Interviewer: The target is 16S rRNA (guanine(966)-N(2))-methyltransferase RsmD from Bacillales: MRVISGSRKGTSLKSLPGTSTRPTSDKVKESVFNKIGPYFDGGTVVELFGGSGSIAIEALSRGMEQAIVFEKNPKACAIIKANAEKCRMEECLLIEKRDARQAAAVLKSKEVSIDLLFVDPPYATVEYYDVIKDVIAQGVVAENATIICEHDKHIDLPEHYDTYSQISSAIYGSTAITIYKKRG

The starting nanobody, numbered sequentially along its chain, is: QVQLVESGGGLVQAGGSLRLSCAASGFTSSTPNTHWYRQAPGKEREWVAAIITSPGATHYADSVKGRFTISRDNAKNTVYLQMNSLKPEDTAVYYCNVREFRLGLKTEQYWGQGTQVTVSS

A model of the two together, with the target as the first chain:
């Protein structure tokens, strides 16, 4: 896989070795960023359940100013680190090596505000998406923030998380992308 | 104390050039990120360009891409916006926006007072 657009366009990224788990394809990544961007005037991206860091790195390449990637698996953290180094993003991408469900407390303590939130938990279980409720409740989600959920197409996500409502839901093979924005 | 001084605005004929400057001082970080915004009378402020220290990148709005160039002189702590092939629709007050953060912490933003650019036809 590779960086699709922006300042690091065309850079090859490592994926987790030996996995049959499908990473977000370059076409899905391009479609998502075309909807939410395609470019950004700065701000903070947070990637929950980070995997390879491909999403965070793409957002940075397209003009986000910092990324915070939550990932508890040490092998995945090493991949994220290697990809960030290859893109020269060591000083703008932070790896939080912990369970992504702790993100609300971590971000609150740092007084960080989320402008772009990606959520892609390892299991097709609705309860993992409850972290969205937590980050909203802690007040760490910026007013104009966009929340992007990657999920199994058979999972029905809530229409609302507090004042954030679905504005888009699209299916790409077995995967669905659901996008939330604050209404008001 | 953080201070931003914008300069270089003025009146120019269509097709002409101007160079705006944003001189910044008083930051605790040696590598803040700088954005340019502009606001025409009766319109919302719009983003124009950015220079990001890390990962070391420049970004442009589609309306100025290929005509405007953002750059930095680290020795002078100054960011420039070179504006070429100016059009009447580029007429606006141009604002420097400087963003300071340490990775994983809150971002602080600072705005200049603005400099007027007027492009006559």
């Amino acid at each position: 896989m590779r960086v699709i657009s922006g300042s690091r366009k065309g850079t090859s990224l490592k994926s987790l070795p030996g996995t049959s788990t499908r990473p977000t394809s370059d076409k899905v990544k391009e479609s998502v960023f075309n909807k939410i961007g395609p470019y950004f005037d700065g701000g903070t991206v947070v990637e929950l359940f980070g995997g390879s860091g491909s999403i965070a790195i793409e957002a940075l390449s397209r003009g986000m100013e910092q990324a915070i990637v939550f990932e508890k698996n040490p092998k995945a953290c090493a991949i994220i680190k290697a990809n960030a180094e290859k893109c020269r993003m060591e000083e703008c991408l932070l790896i939080e090596k912990r369970d992504a469900r702790q993100a609300a407390a971590v971000l609150k303590s740092k007084e960080v505000s989320i402008d772009l939130l990606f959520v892609d938990p390892p299991y097709a279980t609705v309860e993992y998406y409850d972290v969205i409720k937590d980050v909203i409740a802690q007040g760490v989600v910026a007013e104009n923030a966009t929340i992007i959920c990657e999920h199994d197409k058979h999972i029905d996500l809530p229409e609302h998380y507090d004042t954030y409502s679905q504005i888009s839901s699209a299916i790409y093979g077995s995967t669905a992308i659901t996008i939330y924005k604050k209404r008001g | 104390q953080v201070q931003l001084v914008e300069s270089g605005g003025g009146l120019v004929q269509a097709g002409g050039s101007l160079r705006l400057s944003c001189a910044a001082s008083g930051f605790t970080s040696s590598t803040p990120n700088t954005h340019w915004y502009r606001q025409a009378p009766g319109k919302e402020r719009e983003w124009v360009a950015a220079i990001i220290t890390s990962p070391g990148a420049t970004h442009y709005a589609d309306s100025v891409k290929g005509r405007f160039t953002i750059s930095r002189d680290n020795a002078k702590n100054t960011v420039y916006l070179q504006m070429n092939s100016l059009k009447p629709e580029d007429t606006a007050v141009y604002y420097c926006n400087v963003r300071e953060f340490r990775l994983g912490l809150k971002t602080e933003q600072y705005w200049g007072q603005g400099t007027q650019v007027t492009v006559s036809s």

Designer: All structures and binding outcomes here are computed, and none has been checked by experiment.

Interviewer: What does G56D do in the binder's CDR2?

Designer: Predicted binding is stronger, and this variant becomes the reference. Position 56 only grazes target R8 before and after, while binder P55 loses its backbone hydrogen bond to R8. A negative charge near that arginine may help, but the contacts don't explain the gain.

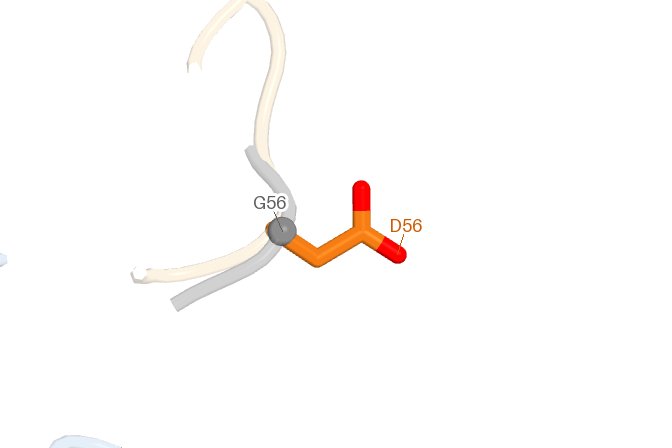
G56D, with no target residue close enough to draw; close-ups show old side chains in gray, new ones in orange and target residues in blue. Here and below, any dashes link polar atoms that lie close in one sampled model; the discussion ignores those that don't recur across predictions.

Interviewer: How about R99E in CDR3?

Designer: It is predicted to bind far more weakly, with no reliable pose. R99 forms a salt bridge with target E65 and a hydrogen bond to the backbone of target D41. Glutamate can supply neither and would probably be repelled by both acids.

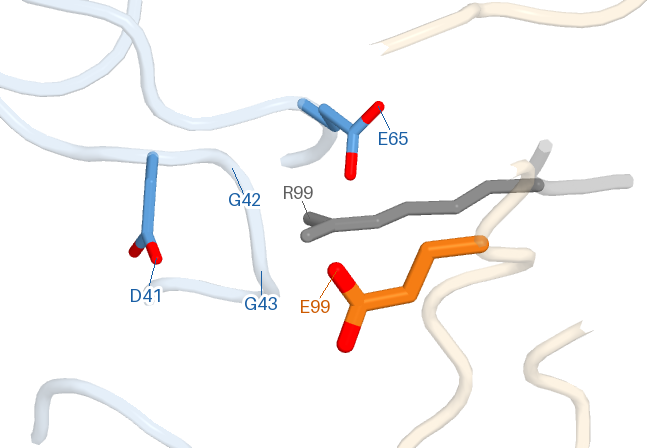
R99E laid onto the reference pose, with target D41, G42, G43 and E65.

Interviewer: And I52N in CDR2?

Designer: Predicted binding is much weaker, and the complex has no dependable arrangement. I52 rests against target E65. The smaller, polar asparagine may give up that packing or support the binder's loop less well.

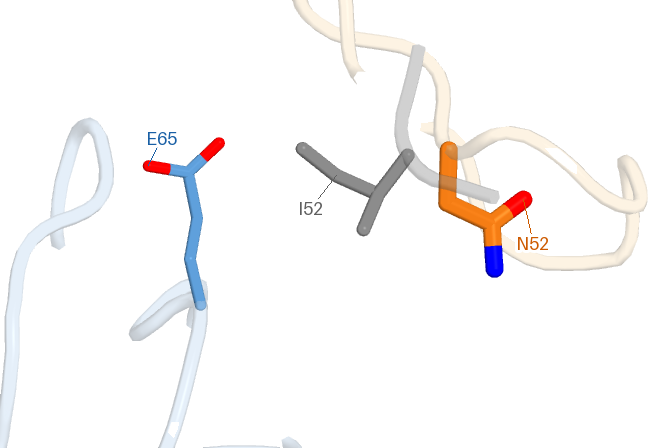
I52N beside target E65.

Interviewer: What happens with H35Y in CDR1?

Designer: Predicted binding is about the same, so H35 stays. Histidine lies against target D41 and hydrogen-bonds to E65. Tyrosine drops that bond but covers both D41 and G42. Elsewhere, binder F101 gains target C92, while I52 loses its packing on E65 and L105 on K110. These shifts may roughly cancel.

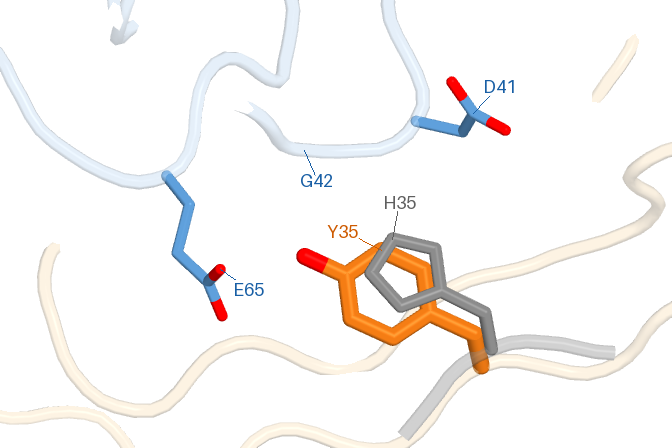
H35Y with target D41, G42 and E65.

Interviewer: What about G104Y in CDR3?

Designer: This variant is predicted to bind much more weakly. The backbones of G104 and L105 both hydrogen-bond to Q66, on a target strand. Tyrosine reaches target L94, but both bonds disappear, and binder L103 loses target E91 and L93. The large ring seems to push the loop out of place.

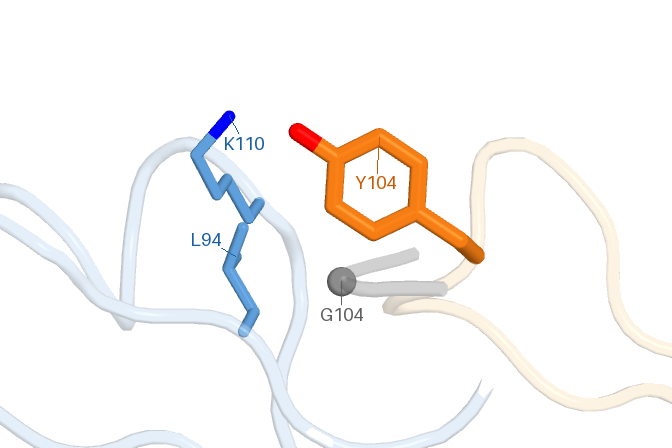
G104Y with target L94 and K110, the old binder laid onto the new pose.

Interviewer: And R102S, in the same loop?

Designer: Predicted binding is essentially unchanged, and the reference keeps R102. Either residue only brushes target Q66, so the arginine's length and charge appear to contribute little.

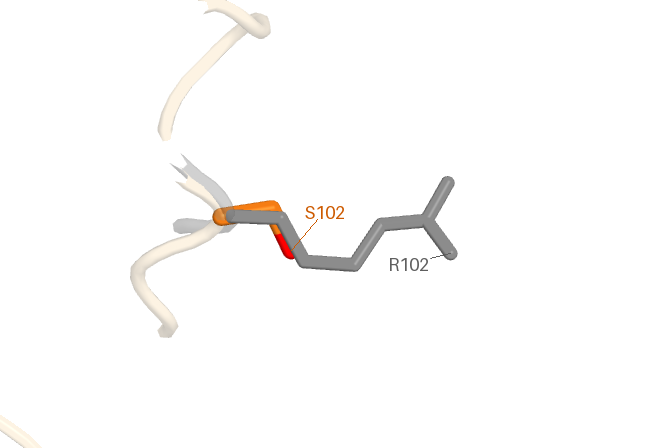
R102S, with no target residue near enough to draw.

Interviewer: How does T107L in CDR3 fare?

Designer: Predicted binding is far weaker, without a trustworthy pose. T107 has only glancing contact with target T44 and Q66, which doesn't explain so large a loss. Leucine lacks threonine's branch next to the backbone, so shape may matter.

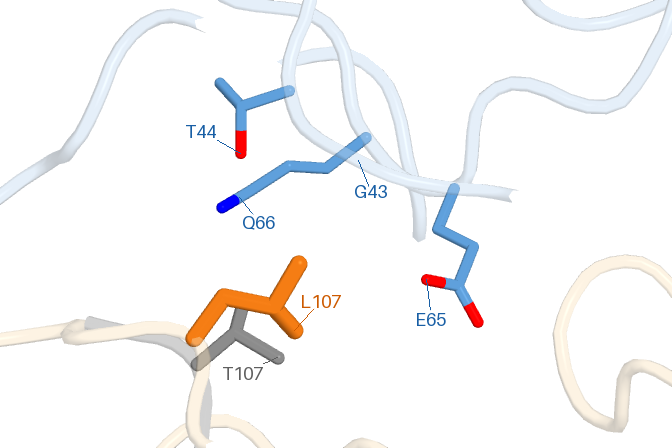
T107L laid onto the reference pose, with target G43, T44, E65 and Q66.

Interviewer: What does S54P do in CDR2?

Designer: It leaves predicted binding about level and isn't kept. Serine skims target E65, E91 and C92. Proline's ring sits against E91 and C92, but binder I52 loses its packing on E65, perhaps offsetting the gain.

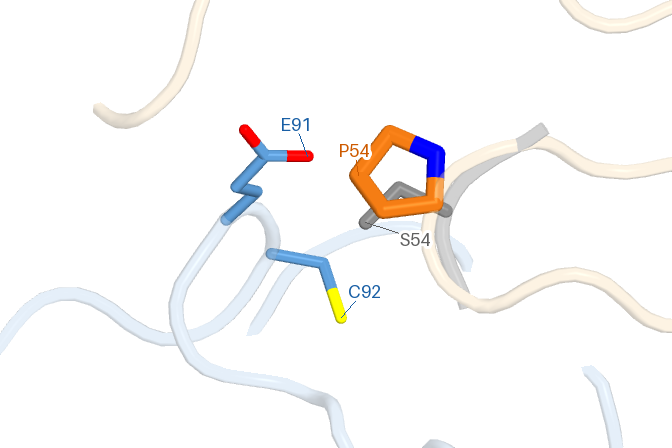
S54P with target E91 and C92.

Interviewer: Back in CDR1, what about H35N?

Designer: It is predicted to bind far more weakly, and no convincing pose emerges. Asparagine can form hydrogen bonds, but it lacks the ring that histidine lays against target D41. Since tyrosine is tolerated without bonding to E65, I infer that a ring filling this space matters more than that bond.

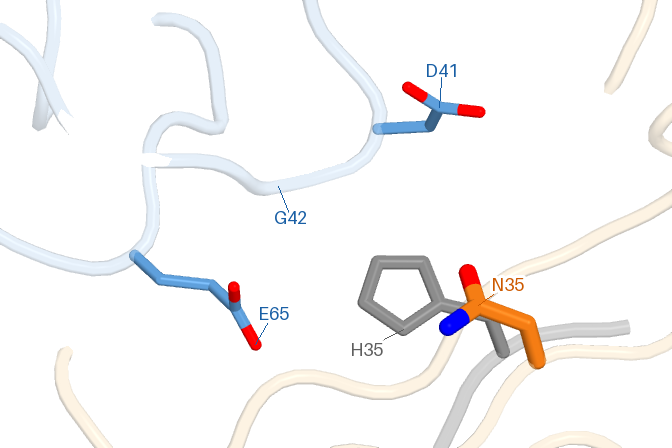
H35N with target D41, G42 and E65.

Interviewer: And D56E in CDR2?

Designer: Predicted binding is weaker. The longer acid still only grazes target R8, and binder S54 even gains a hydrogen bond to target E91. The contacts don't account for the decline, but charge alone seems insufficient to explain aspartate's advantage.

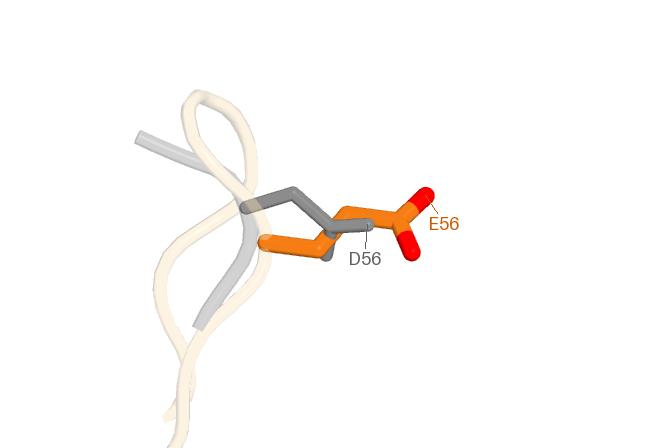
D56E, with no target residue close enough to show.

Interviewer: What comes of I52E?

Designer: Much weaker predicted binding, with no reliable pose. It trades isoleucine's nonpolar contact with target E65 for a like charge beside it. Repulsion is plausible, though neutral asparagine also does poorly, so losing the hydrophobic side chain may be the shared cause.

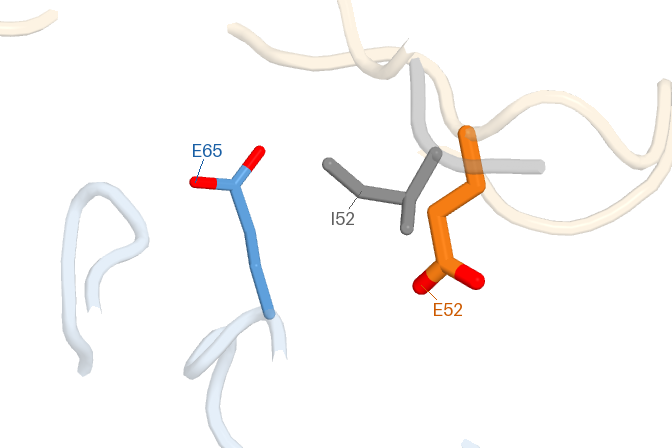
I52E laid onto the reference pose, beside target E65.

Interviewer: How about G104L in CDR3?

Designer: This one is predicted to bind more weakly. Leucine keeps the backbone bond to target Q66 and adds packing on I68, L94 and K110, while binder F101 gains target C92. However, binder L103 loses E91 and L93, and N33 loses its packing on E65. As with tyrosine, bulk here seems to dislodge the neighboring leucine.

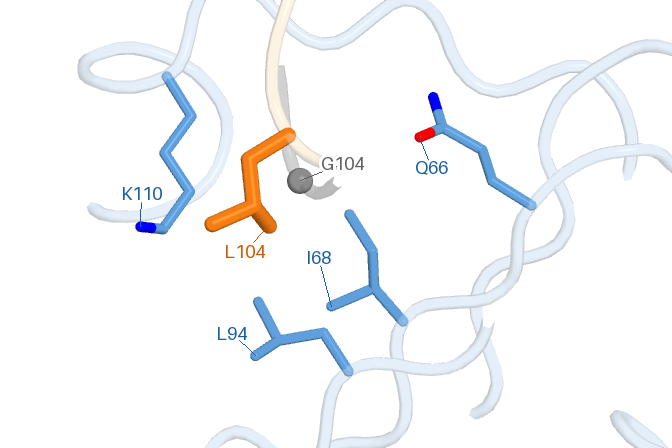
G104L with target Q66, I68, L94 and K110.

Interviewer: And L103W next door?

Designer: Predicted binding is weaker. L103 nestles against target E91, C92, L93 and L94, where a loop runs into a strand. Tryptophan keeps only L94 of these and shifts to Q66 and I68. Binder G104 loses its bond to Q66, and L105 its contact with K110. The ring is probably too large for leucine's niche.

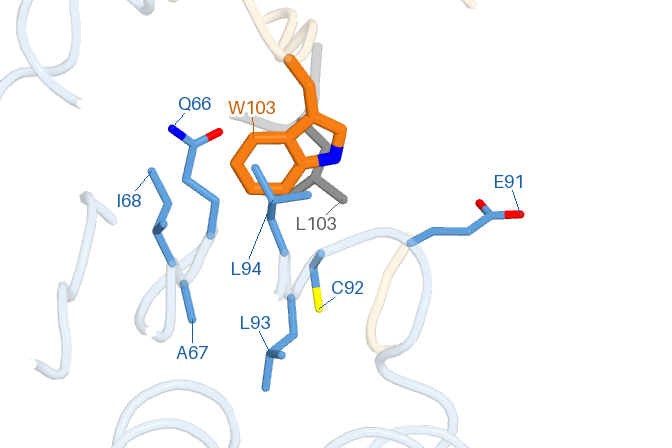
L103W with target Q66, A67, I68 and E91 through L94.

Interviewer: What about L105Q, also in CDR3?

Designer: It is predicted to bind more tightly and becomes the reference, alongside D56. Glutamine keeps the backbone bond to target Q66 but gives up leucine's packing on K110, in a target helix. A polar side chain may suit this charged edge better, though no new contact explains the improvement.

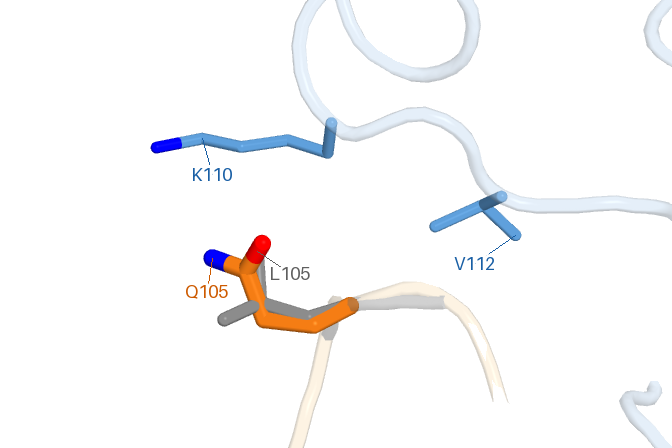
L105Q with target K110 and V112.

Interviewer: How does T107I fare?

Designer: Predicted binding is much stronger, and this variant is the new reference. Where threonine only skims target T44 and Q66, isoleucine settles against G43 and Q66. Binder R99 and F101 also gain packing on target E65. Isoleucine keeps threonine's branch next to the backbone while adding nonpolar surface, which may explain the contrast with leucine. That comparison is imperfect, because the leucine variant lacks Q105.

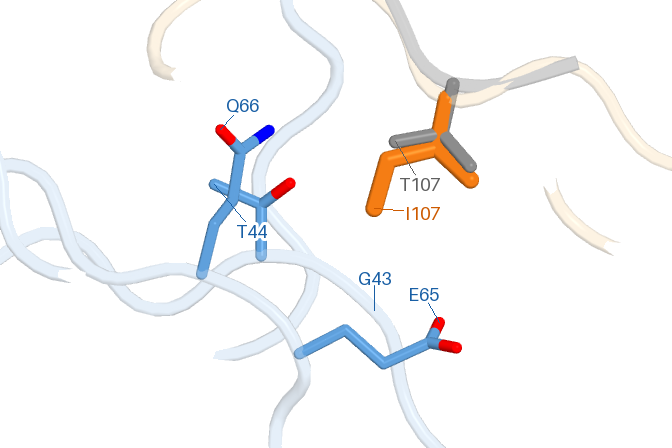
T107I with target G43, T44, E65 and Q66.

Interviewer: And I52N on this reference?

Designer: It is predicted to bind more weakly, though the drop is smaller than before, and I52 stays. Isoleucine now only brushes target E65, and asparagine makes no consistent target contact. Binder D56 gains salt bridges to target R8 and R88, but P55 loses target M89. That suggests I52 helps position CDR2 more than it grips the target.

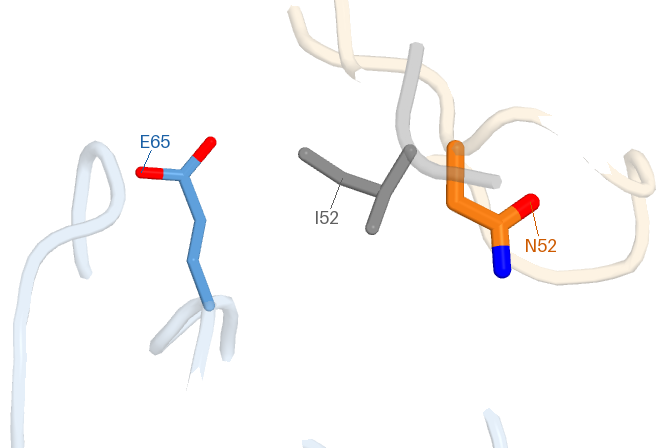
I52N on the updated reference, beside target E65.

Interviewer: Which design comes out best overall?

Designer: G56D+L105Q+T107I, which has a confidently modelled interface and is predicted to bind far more tightly than the start. Its sequence is: QVQLVESGGGLVQAGGSLRLSCAASGFTSSTPNTHWYRQAPGKEREWVAAIITSPDATHYADSVKGRFTISRDNAKNTVYLQMNSLKPEDTAVYYCNVREFRLGQKIEQYWGQGTQVTVSS

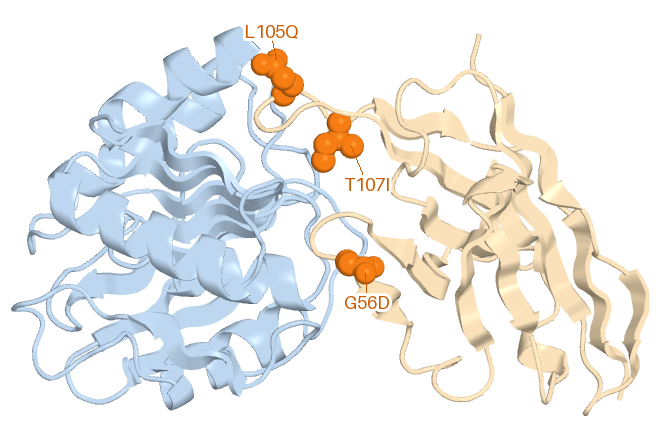
The final complex, with the target pale blue, the binder pale orange and side chains that differ from the start as orange spheres.

Interviewer: What does this target want from a binder?

Designer: The predictions favor a positive, hydrogen-bonding side chain at binder position 99, facing target D41 and E65, and a histidine or tyrosine ring at 35. Binder N33, Y37, W47 and F101 also surround those acids, though no variant tests them.

Along the target's Q66 strand, they favor backbone hydrogen bonds from glycine at 104 and glutamine at 105, with isoleucine packing at 107. Leucine at 103 fits target E91 through L94. In CDR2, they prefer hydrophobic isoleucine at 52 and the short aspartate at 56, while 54 tolerates proline and CDR3's 102 tolerates serine.

They disfavor acids at 52 or 99, asparagine at 35 or 52, glutamate at 56, leucine at 107, and extra bulk at 103 or 104, where new contacts come at the expense of existing ones.